How does a small helical protein grip the side of a β-sheet? This site on an SsgA family sporulation and cell division regulator from Nocardiopsis offers strands dotted with greasy side chains and bordered by polar, charged loops. A binder must cover the former while accommodating the latter.

The target sequence: MVQNTPAQPITHHIVGMLIGPPDTLVTLALSYDAADPYTASLVFPATEGHPDGVVWDIDRGTLAQGLTRPAGDGDVRVAPHTRHGRNPRASRGIALDFFGPGQFARMVLNQTDLTRFLADTYEAVPSGTEPTRLDVDDTIARLLGAA

The starting 71-residue minibinder: DAIALIELALENGDLEGAFETFAEGLLQMTDPAERQAFKRRFTEATRDHRDDDDFFDLFFEYMSKVLEAEQ

This is the structural model for those sequences.
Amino acid sequence: MVQNTPAQPITHHIVGMLIGPPDTLVTLALSYDAADPYTASLVFPATEGHPDGVVWDIDRGTLAQGLTRPAGDGDVRVAPHTRHGRNPRASRGIALDFFGPGQFARMVLNQTDLTRFLADTYEAVPSGTEPTRLDVDDTIARLLGAA
Amino acid sequence: DAIALIELALENGDLEGAFETFAEGLLQMTDPAERQAFKRRFTEATRDHRDDDDFFDLFFEYMSKVLEAEQ
Repeated sequence: MVQNTPAQPITHHIVGMLIGPPDTLVTLALSYDAADPYTASLVFPATEGHPDGVVWDIDRGTLAQGLTRPAGDGDVRVAPHTRHGRNPRASRGIALDFFGPGQFARMVLNQTDLTRFLADTYEAVPSGTEPTRLDVDDTIARLLGAA
Repeated sequence: DAIALIELALENGDLEGAFETFAEGLLQMTDPAERQAFKRRFTEATRDHRDDDDFFDLFFEYMSKVLEAEQ
């Protein structure tokens, strides 16, 4: 019998710019837990206005698509922020727009950082295999009950 | 004082020099309040440069170096 060992979330610490006013240099974590396989999280540290910190969830697939072309739904948009430069080693900005109740926020992140993070997440949970990470006992209960 | 050097670099069209000075300044500062004020002054000084073709490329290059050096 295979014995499951709890996996640690994948975490990358990165820098970005929260577009204001005022524009704010921020440090944040990208986090992915295979137990919630469709979700990537942006984790912001505590500030005076948010003493417990802030977590913004985004669909992993949406984040991946947004690296090359606009992607999203009514709550979030991910798209390249600037055109690709001539320098092949240059990092490009990716704009993440979040539409909350009475709030709008734009964050610019580094495409290279997002690509590295997503590559780690897809290595752990390949695209199309996300359902295999859901709670098996809950799934079996639904199949035996009324599903 | 570091802000005066940043502003001079910007006046001369030297955005990379401005970022280099900013990163070096951050690495020398240990007081969280001083660092936060310096970040705010830098973002204010460069606000007209957000649409420059290389602004975010330089931002990510130099700020990644700062983050790595602090770890």

All structures and effects here are computed predictions, and none has been checked by experiment. Each candidate mutates the incumbent, the best binder so far, and is compared with it. Mutated residues are always the binder's, and the residues they contact are the target's.

What happens with F56L, D57G, F59L and L67A? On helix 4, Phe56 meets target Met17, His81 and Val108, Asp57 grazes the Ala90–Arg92 loop, Phe59 covers Gly16, Met17 and Leu25, and Leu67 lies along His13–Val15.

Result: Predicted binding is greatly reduced, with no reliable pose. Smaller side chains probably leave the strands poorly covered.

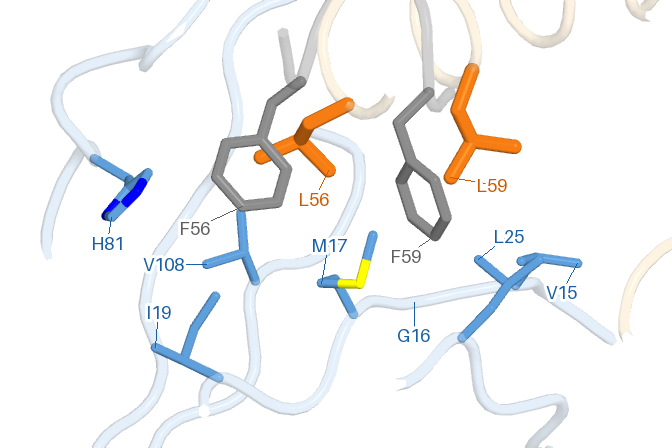
F56L and F59L near target Met17, Leu25 and Val108, with old side chains gray, new ones orange and target residues blue. The close-ups each come from a single predicted structure, whose polar contacts are dashed; the text follows the consensus of the predictions, so the two can differ.

How do T43L, D52E, F56W and S64G fare? Thr43 on helix 3 hydrogen-bonds to the backbone of target Asp23, and loop residue Asp52 has no lasting contact. Phe56 sits against Met17, His81 and Val108, while Ser64 brushes Val15.

Result: The candidate comes out ahead in the prediction and becomes the incumbent. Leu43 lies across Asp23–Leu25, Trp56 keeps the old ring's partners, and Glu52 and Gly64 add no contacts. Binder Arg50 stops packing on Asp23 but retains their salt bridge. Extra nonpolar burial may help, though no mutation is isolated.

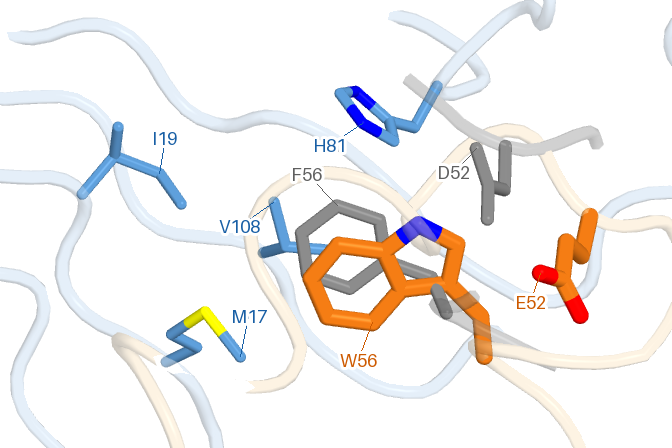
F56W and D52E, with target Met17, Ile19, His81 and Val108.

What does Q28R do? Gln28, on helix 2, makes no steady contact with the target.

Result: Predicted binding is improved, and Arg28 is carried forward. It makes no steady contact either, so the interface does not explain the gain.

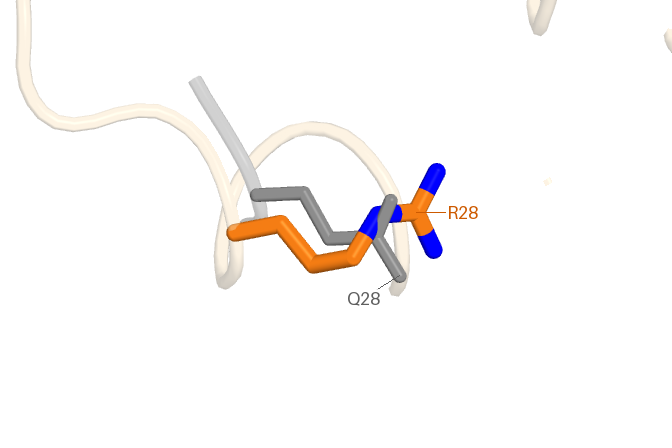
Q28R, with no target residue close enough to draw.

What about K39Q, D53S, W56S and E61K? Lys39 on helix 3 rests on target Leu25, and Trp56 on Met17, His81 and Val108. Asp53 and Glu61 lack stable partners.

Result: This candidate falls far behind in the prediction and finds no dependable placement. Replacing the broad indole with a small, polar serine is a likely contributor.

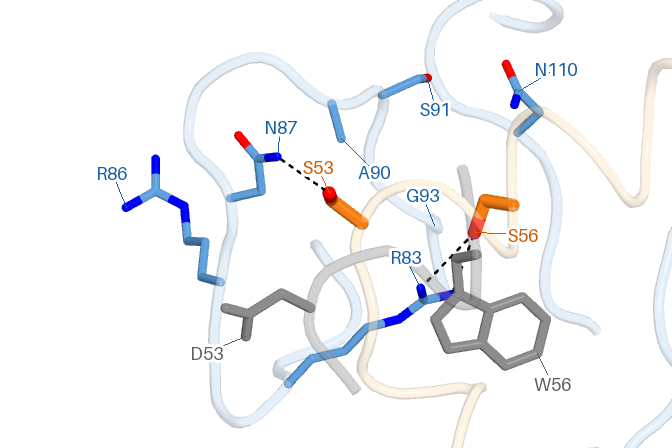
W56S and D53S, with target Arg83, Arg86, Asn87 and Asn110.

What follows from D51G, F59Y, F60W and Q71D? Loop residue Asp51 leans on target Arg83, Phe59 on Gly16, Met17 and Leu25, and Phe60 on Val108–Asn110. Terminal Gln71 skims His13.

Result: Predicted binding is sharply reduced. Tyr59 hydrogen-bonds to the Gly16 backbone but leaves Leu25, and Trp60 adds Val15. Gly51 and Asp71 lose their contacts, and binder Trp56 loses His81. The larger rings may disturb a close fit.

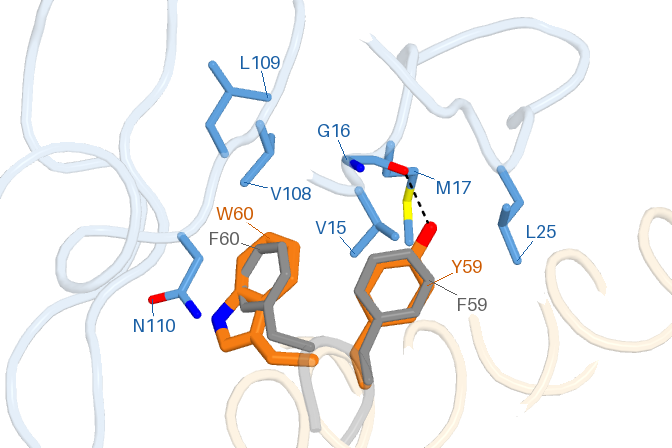
F60W and F59Y, with target Val15–Met17, Leu25 and Val108–Asn110.

How does pairing R50Y with F60Y turn out? Arg50 on helix 3 touches target Met17 and forms a salt bridge with Asp23, while Phe60 covers Val108–Asn110.

Result: The prediction puts it far behind, without a trustworthy pose. The missing charge pair and a possibly buried hydroxyl at 60 could both matter.

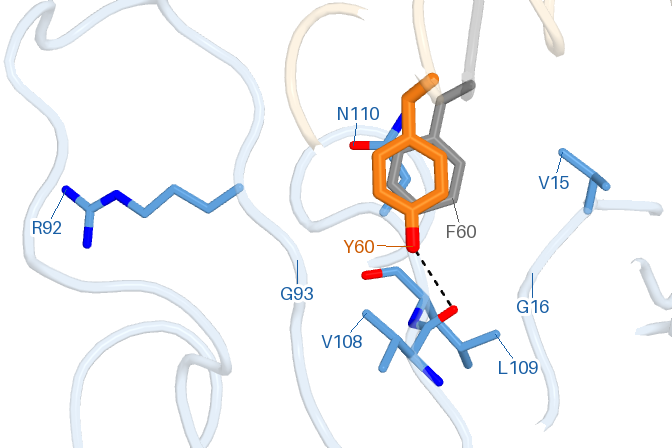
F60Y, with target Val15, Gly93 and Val108–Asn110.

What comes of F22S, K39H, F59H and M63L? All four original residues touch target Leu25, Phe22 reaching it from helix 2. Phe59 also meets Gly16 and Met17, and Met63 meets Val15.

Result: Predicted binding is much reduced, and no convincing complex forms. Polar replacements probably undermine the greasy enclosure around Leu25.

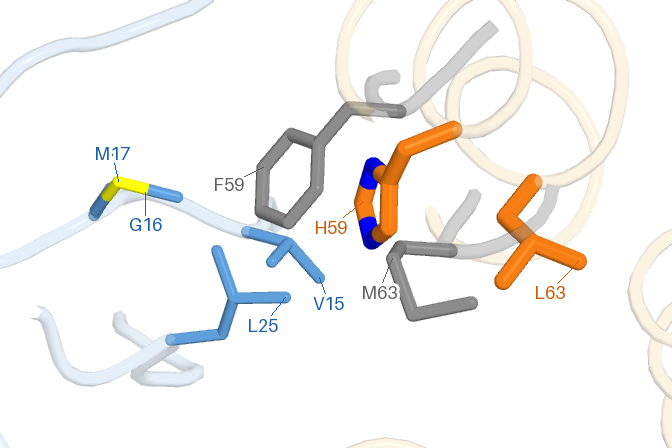
F59H and M63L, with target Val15–Met17 and Leu25.

What is the effect of K39E and D57P? Lys39 contacts target Leu25, and in the incumbent Asp57 forms a salt bridge with Arg92.

Result: The pair comes out ahead in the prediction, and both mutations are kept. Glu39 still contacts Leu25, while Pro57 gives up the salt bridge and settles against Ala90. Proline is often tolerated in a helix's first turn and may steady this one, but the charge reversal could also contribute.

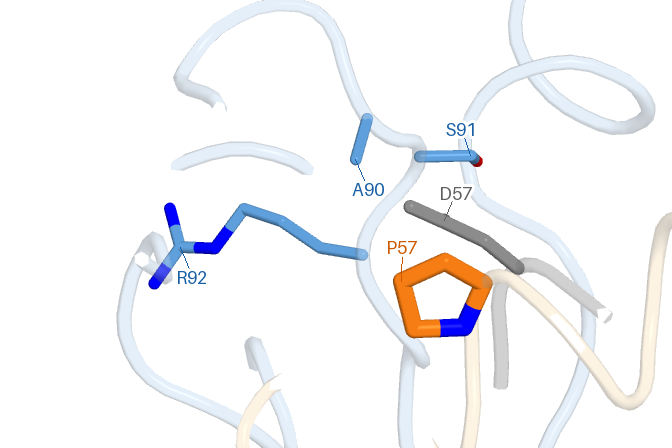
D57P beside target Ala90, Ser91 and Arg92.

Where do E39I and P57K lead? Glu39 lies against target Leu25, and Pro57 against Ala90.

Result: Predicted binding is greatly reduced. Ile39 keeps Leu25, but Lys57 finds no partner, perhaps repelled by the arginine-rich loop. Salt bridges appear from binder Arg47 to Asp23 and from binder Asp53 to Arg86, yet binder Phe55, Phe59 and Phe60 lose Met17, Gly16 and Gly93, respectively.

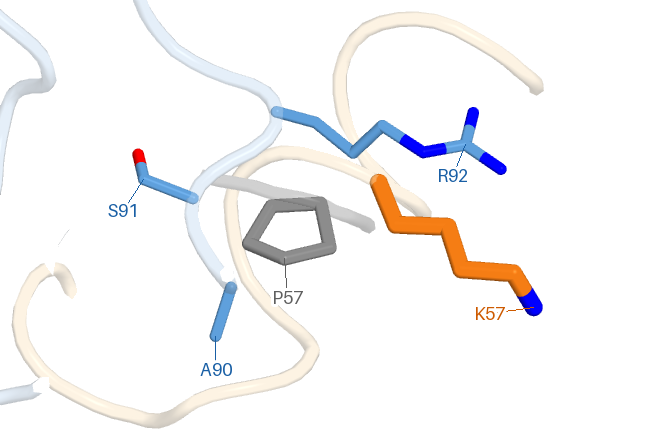
P57K beside target Ala90, Ser91 and Arg92.

How do E44A, W56K, P57D and M63L compare? Glu44 has no regular partner. Trp56 meets target Met17, His81, Thr82 and Val108, Pro57 meets Ala90, and Met63 spans Val15 and Leu25.

Result: The candidate trails far behind in the prediction, its position unresolved. A charged lysine is probably a poor substitute for the ring at 56.

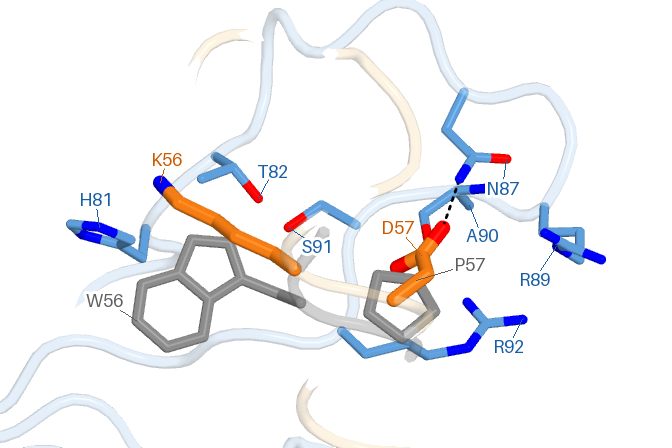
W56K and P57D, with target His81, Thr82 and Ala90–Arg92.

What if P57F and F60A are combined? Pro57 touches target Ala90, while Phe60 covers Gly93 and Val108–Asn110.

Result: Predicted binding is reduced. Ala60 retains only Asn110, and Phe57 merely grazes Ser91 and Asn110. Contacts shift elsewhere, with binder Phe59 losing Met17 and binder Leu43 gaining it. A ring at 57 apparently cannot replace the one at 60.

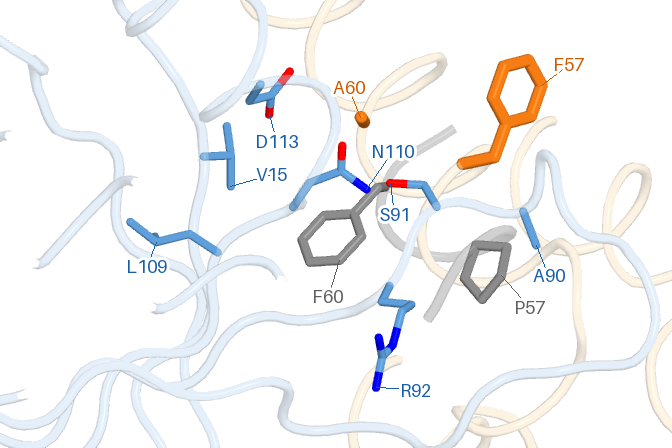
F60A and P57F, with target Ala90–Arg92, Leu109 and Asn110.

What do L43Q, W56Y, F60L and M63K bring? Leu43 covers target Asp23–Leu25, Trp56 and Phe60 share Val108, and Met63 bridges Val15 and Leu25.

Result: Far behind in the prediction, this candidate has no credible pose. Glutamine and lysine likely suit the nonpolar surface poorly, and the other replacements cover less area.

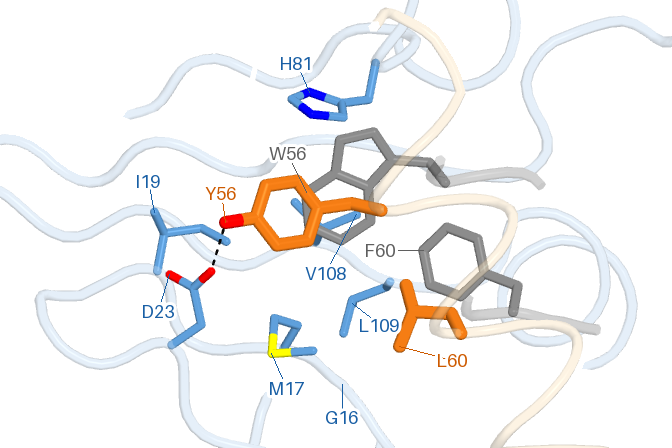
F60L and W56Y, with target Met17, His81, Val108 and Leu109.

And L43F, R50A, D53P and F60L? Leu43 and Arg50 both engage target Asp23, Asp53 brushes Gly85 and Arg86, and Phe60 rests on Gly93 and Val108–Asn110.

Result: Predicted binding is heavily reduced, and the binder's placement is uncertain. Losing both a salt bridge and the ring at 60 may be responsible.

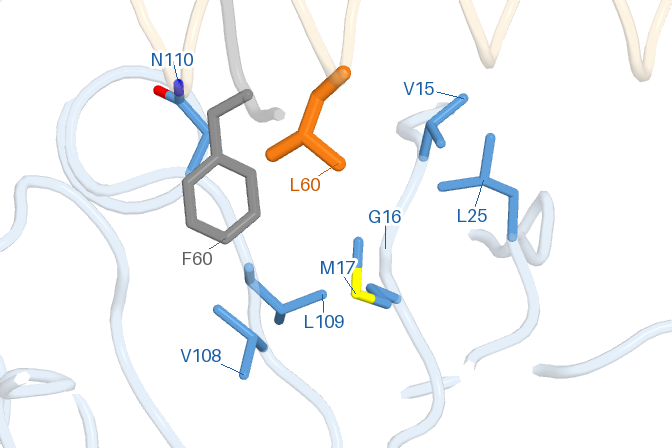
F60L, with target Val15–Met17 and Val108–Asn110.

What changes with E39A, R50E, W56M and F59Y? Glu39 and Phe59 touch target Leu25, Arg50 pairs with Asp23, and Trp56 lies between Met17, His81, Thr82 and Val108.

Result: The prediction places it far behind and yields no reliable arrangement. Glu50 could repel Asp23, while methionine lacks the indole's flat face.

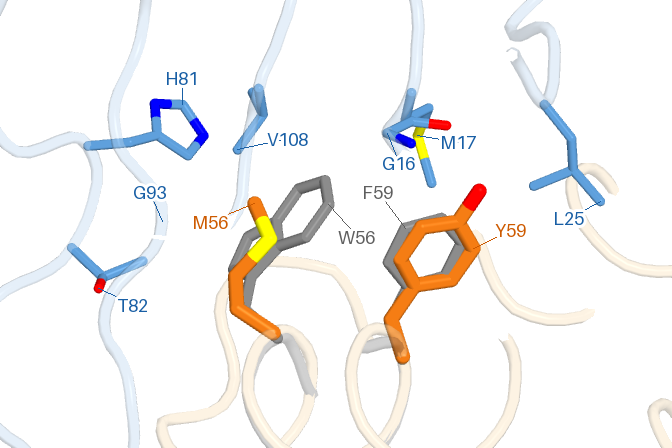
W56M and F59Y laid onto the earlier design's pose, with target Met17, Leu25, His81 and Val108.

How do R50Y and M63V perform? Arg50 engages target Met17 and Asp23, and Met63 reaches Val15 and Leu25.

Result: Predicted binding is reduced. Tyr50 touches Met17 and Ile19 and hydrogen-bonds to Asp23, but Val63 hardly reaches Leu25. Binder Asp54 gains a salt bridge with Arg86, while binder Leu67 loses Ile14. The short, branched valine may cover too little, and tyrosine cannot reproduce arginine's charge.

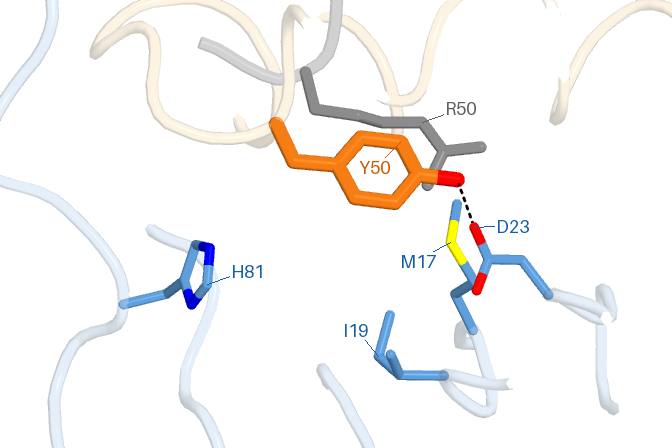
R50Y, with target Met17, Ile19, Asp23 and His81.

What happens with F22Y, L43F, P57E and F60H? Phe22 touches target Leu25, Leu43 covers Asp23–Leu25, Pro57 meets Ala90, and Phe60 covers Gly93 and Val108–Asn110.

Result: The candidate comes out far behind in the prediction. Tyr22 leaves Leu25, Phe43 adds Met17, and Glu57 only skims the target. His60 hydrogen-bonds to Asp113 but keeps just Asn110 of the old partners. The new polar contact seemingly does not repay the lost nonpolar ones.

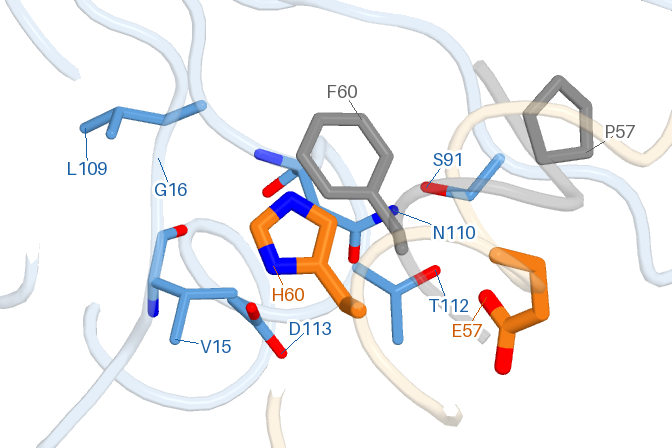
F60H and P57E, with target Ser91, Leu109, Asn110 and Asp113.

The best design carries Q28R, K39E, T43L, D52E, F56W, D57P and S64G, and its predicted binding is far better than the start's, with a confidently modelled interface.

Its sequence: DAIALIELALENGDLEGAFETFAEGLLRMTDPAERQAFERRFLEATRDHRDEDDFWPLFFEYMGKVLEAEQ

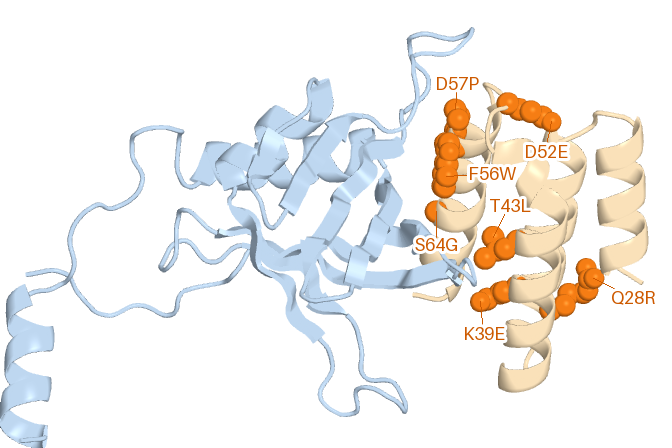
The final complex, with the target pale blue, the binder pale orange and side chains that differ from the start as orange spheres.

For this target, the predictions favor a broad nonpolar face led by helix 4. It needs a large aromatic at binder position 56, here tryptophan, against target Met17, His81 and Val108, and phenylalanines at 59 and 60 over Gly16–Met17 and Val108–Asn110. Binder Phe22, Leu43 and Met63 surround target Leu25, Phe55 adds cover on Met17, and Leu67 follows His13–Val15. At the rim, the favored design has Arg50 paired with target Asp23, Glu39 beside Leu25 and compact Pro57 against Ala90.

The predictions argue against shrinking the central side chains, making them polar, or enlarging 59 and 60 together, and extra hydrogen bonds or salt bridges do not rescue candidates that lose packing. Because most mutations come in groups, these preferences are firmer for the face as a whole than for any single position.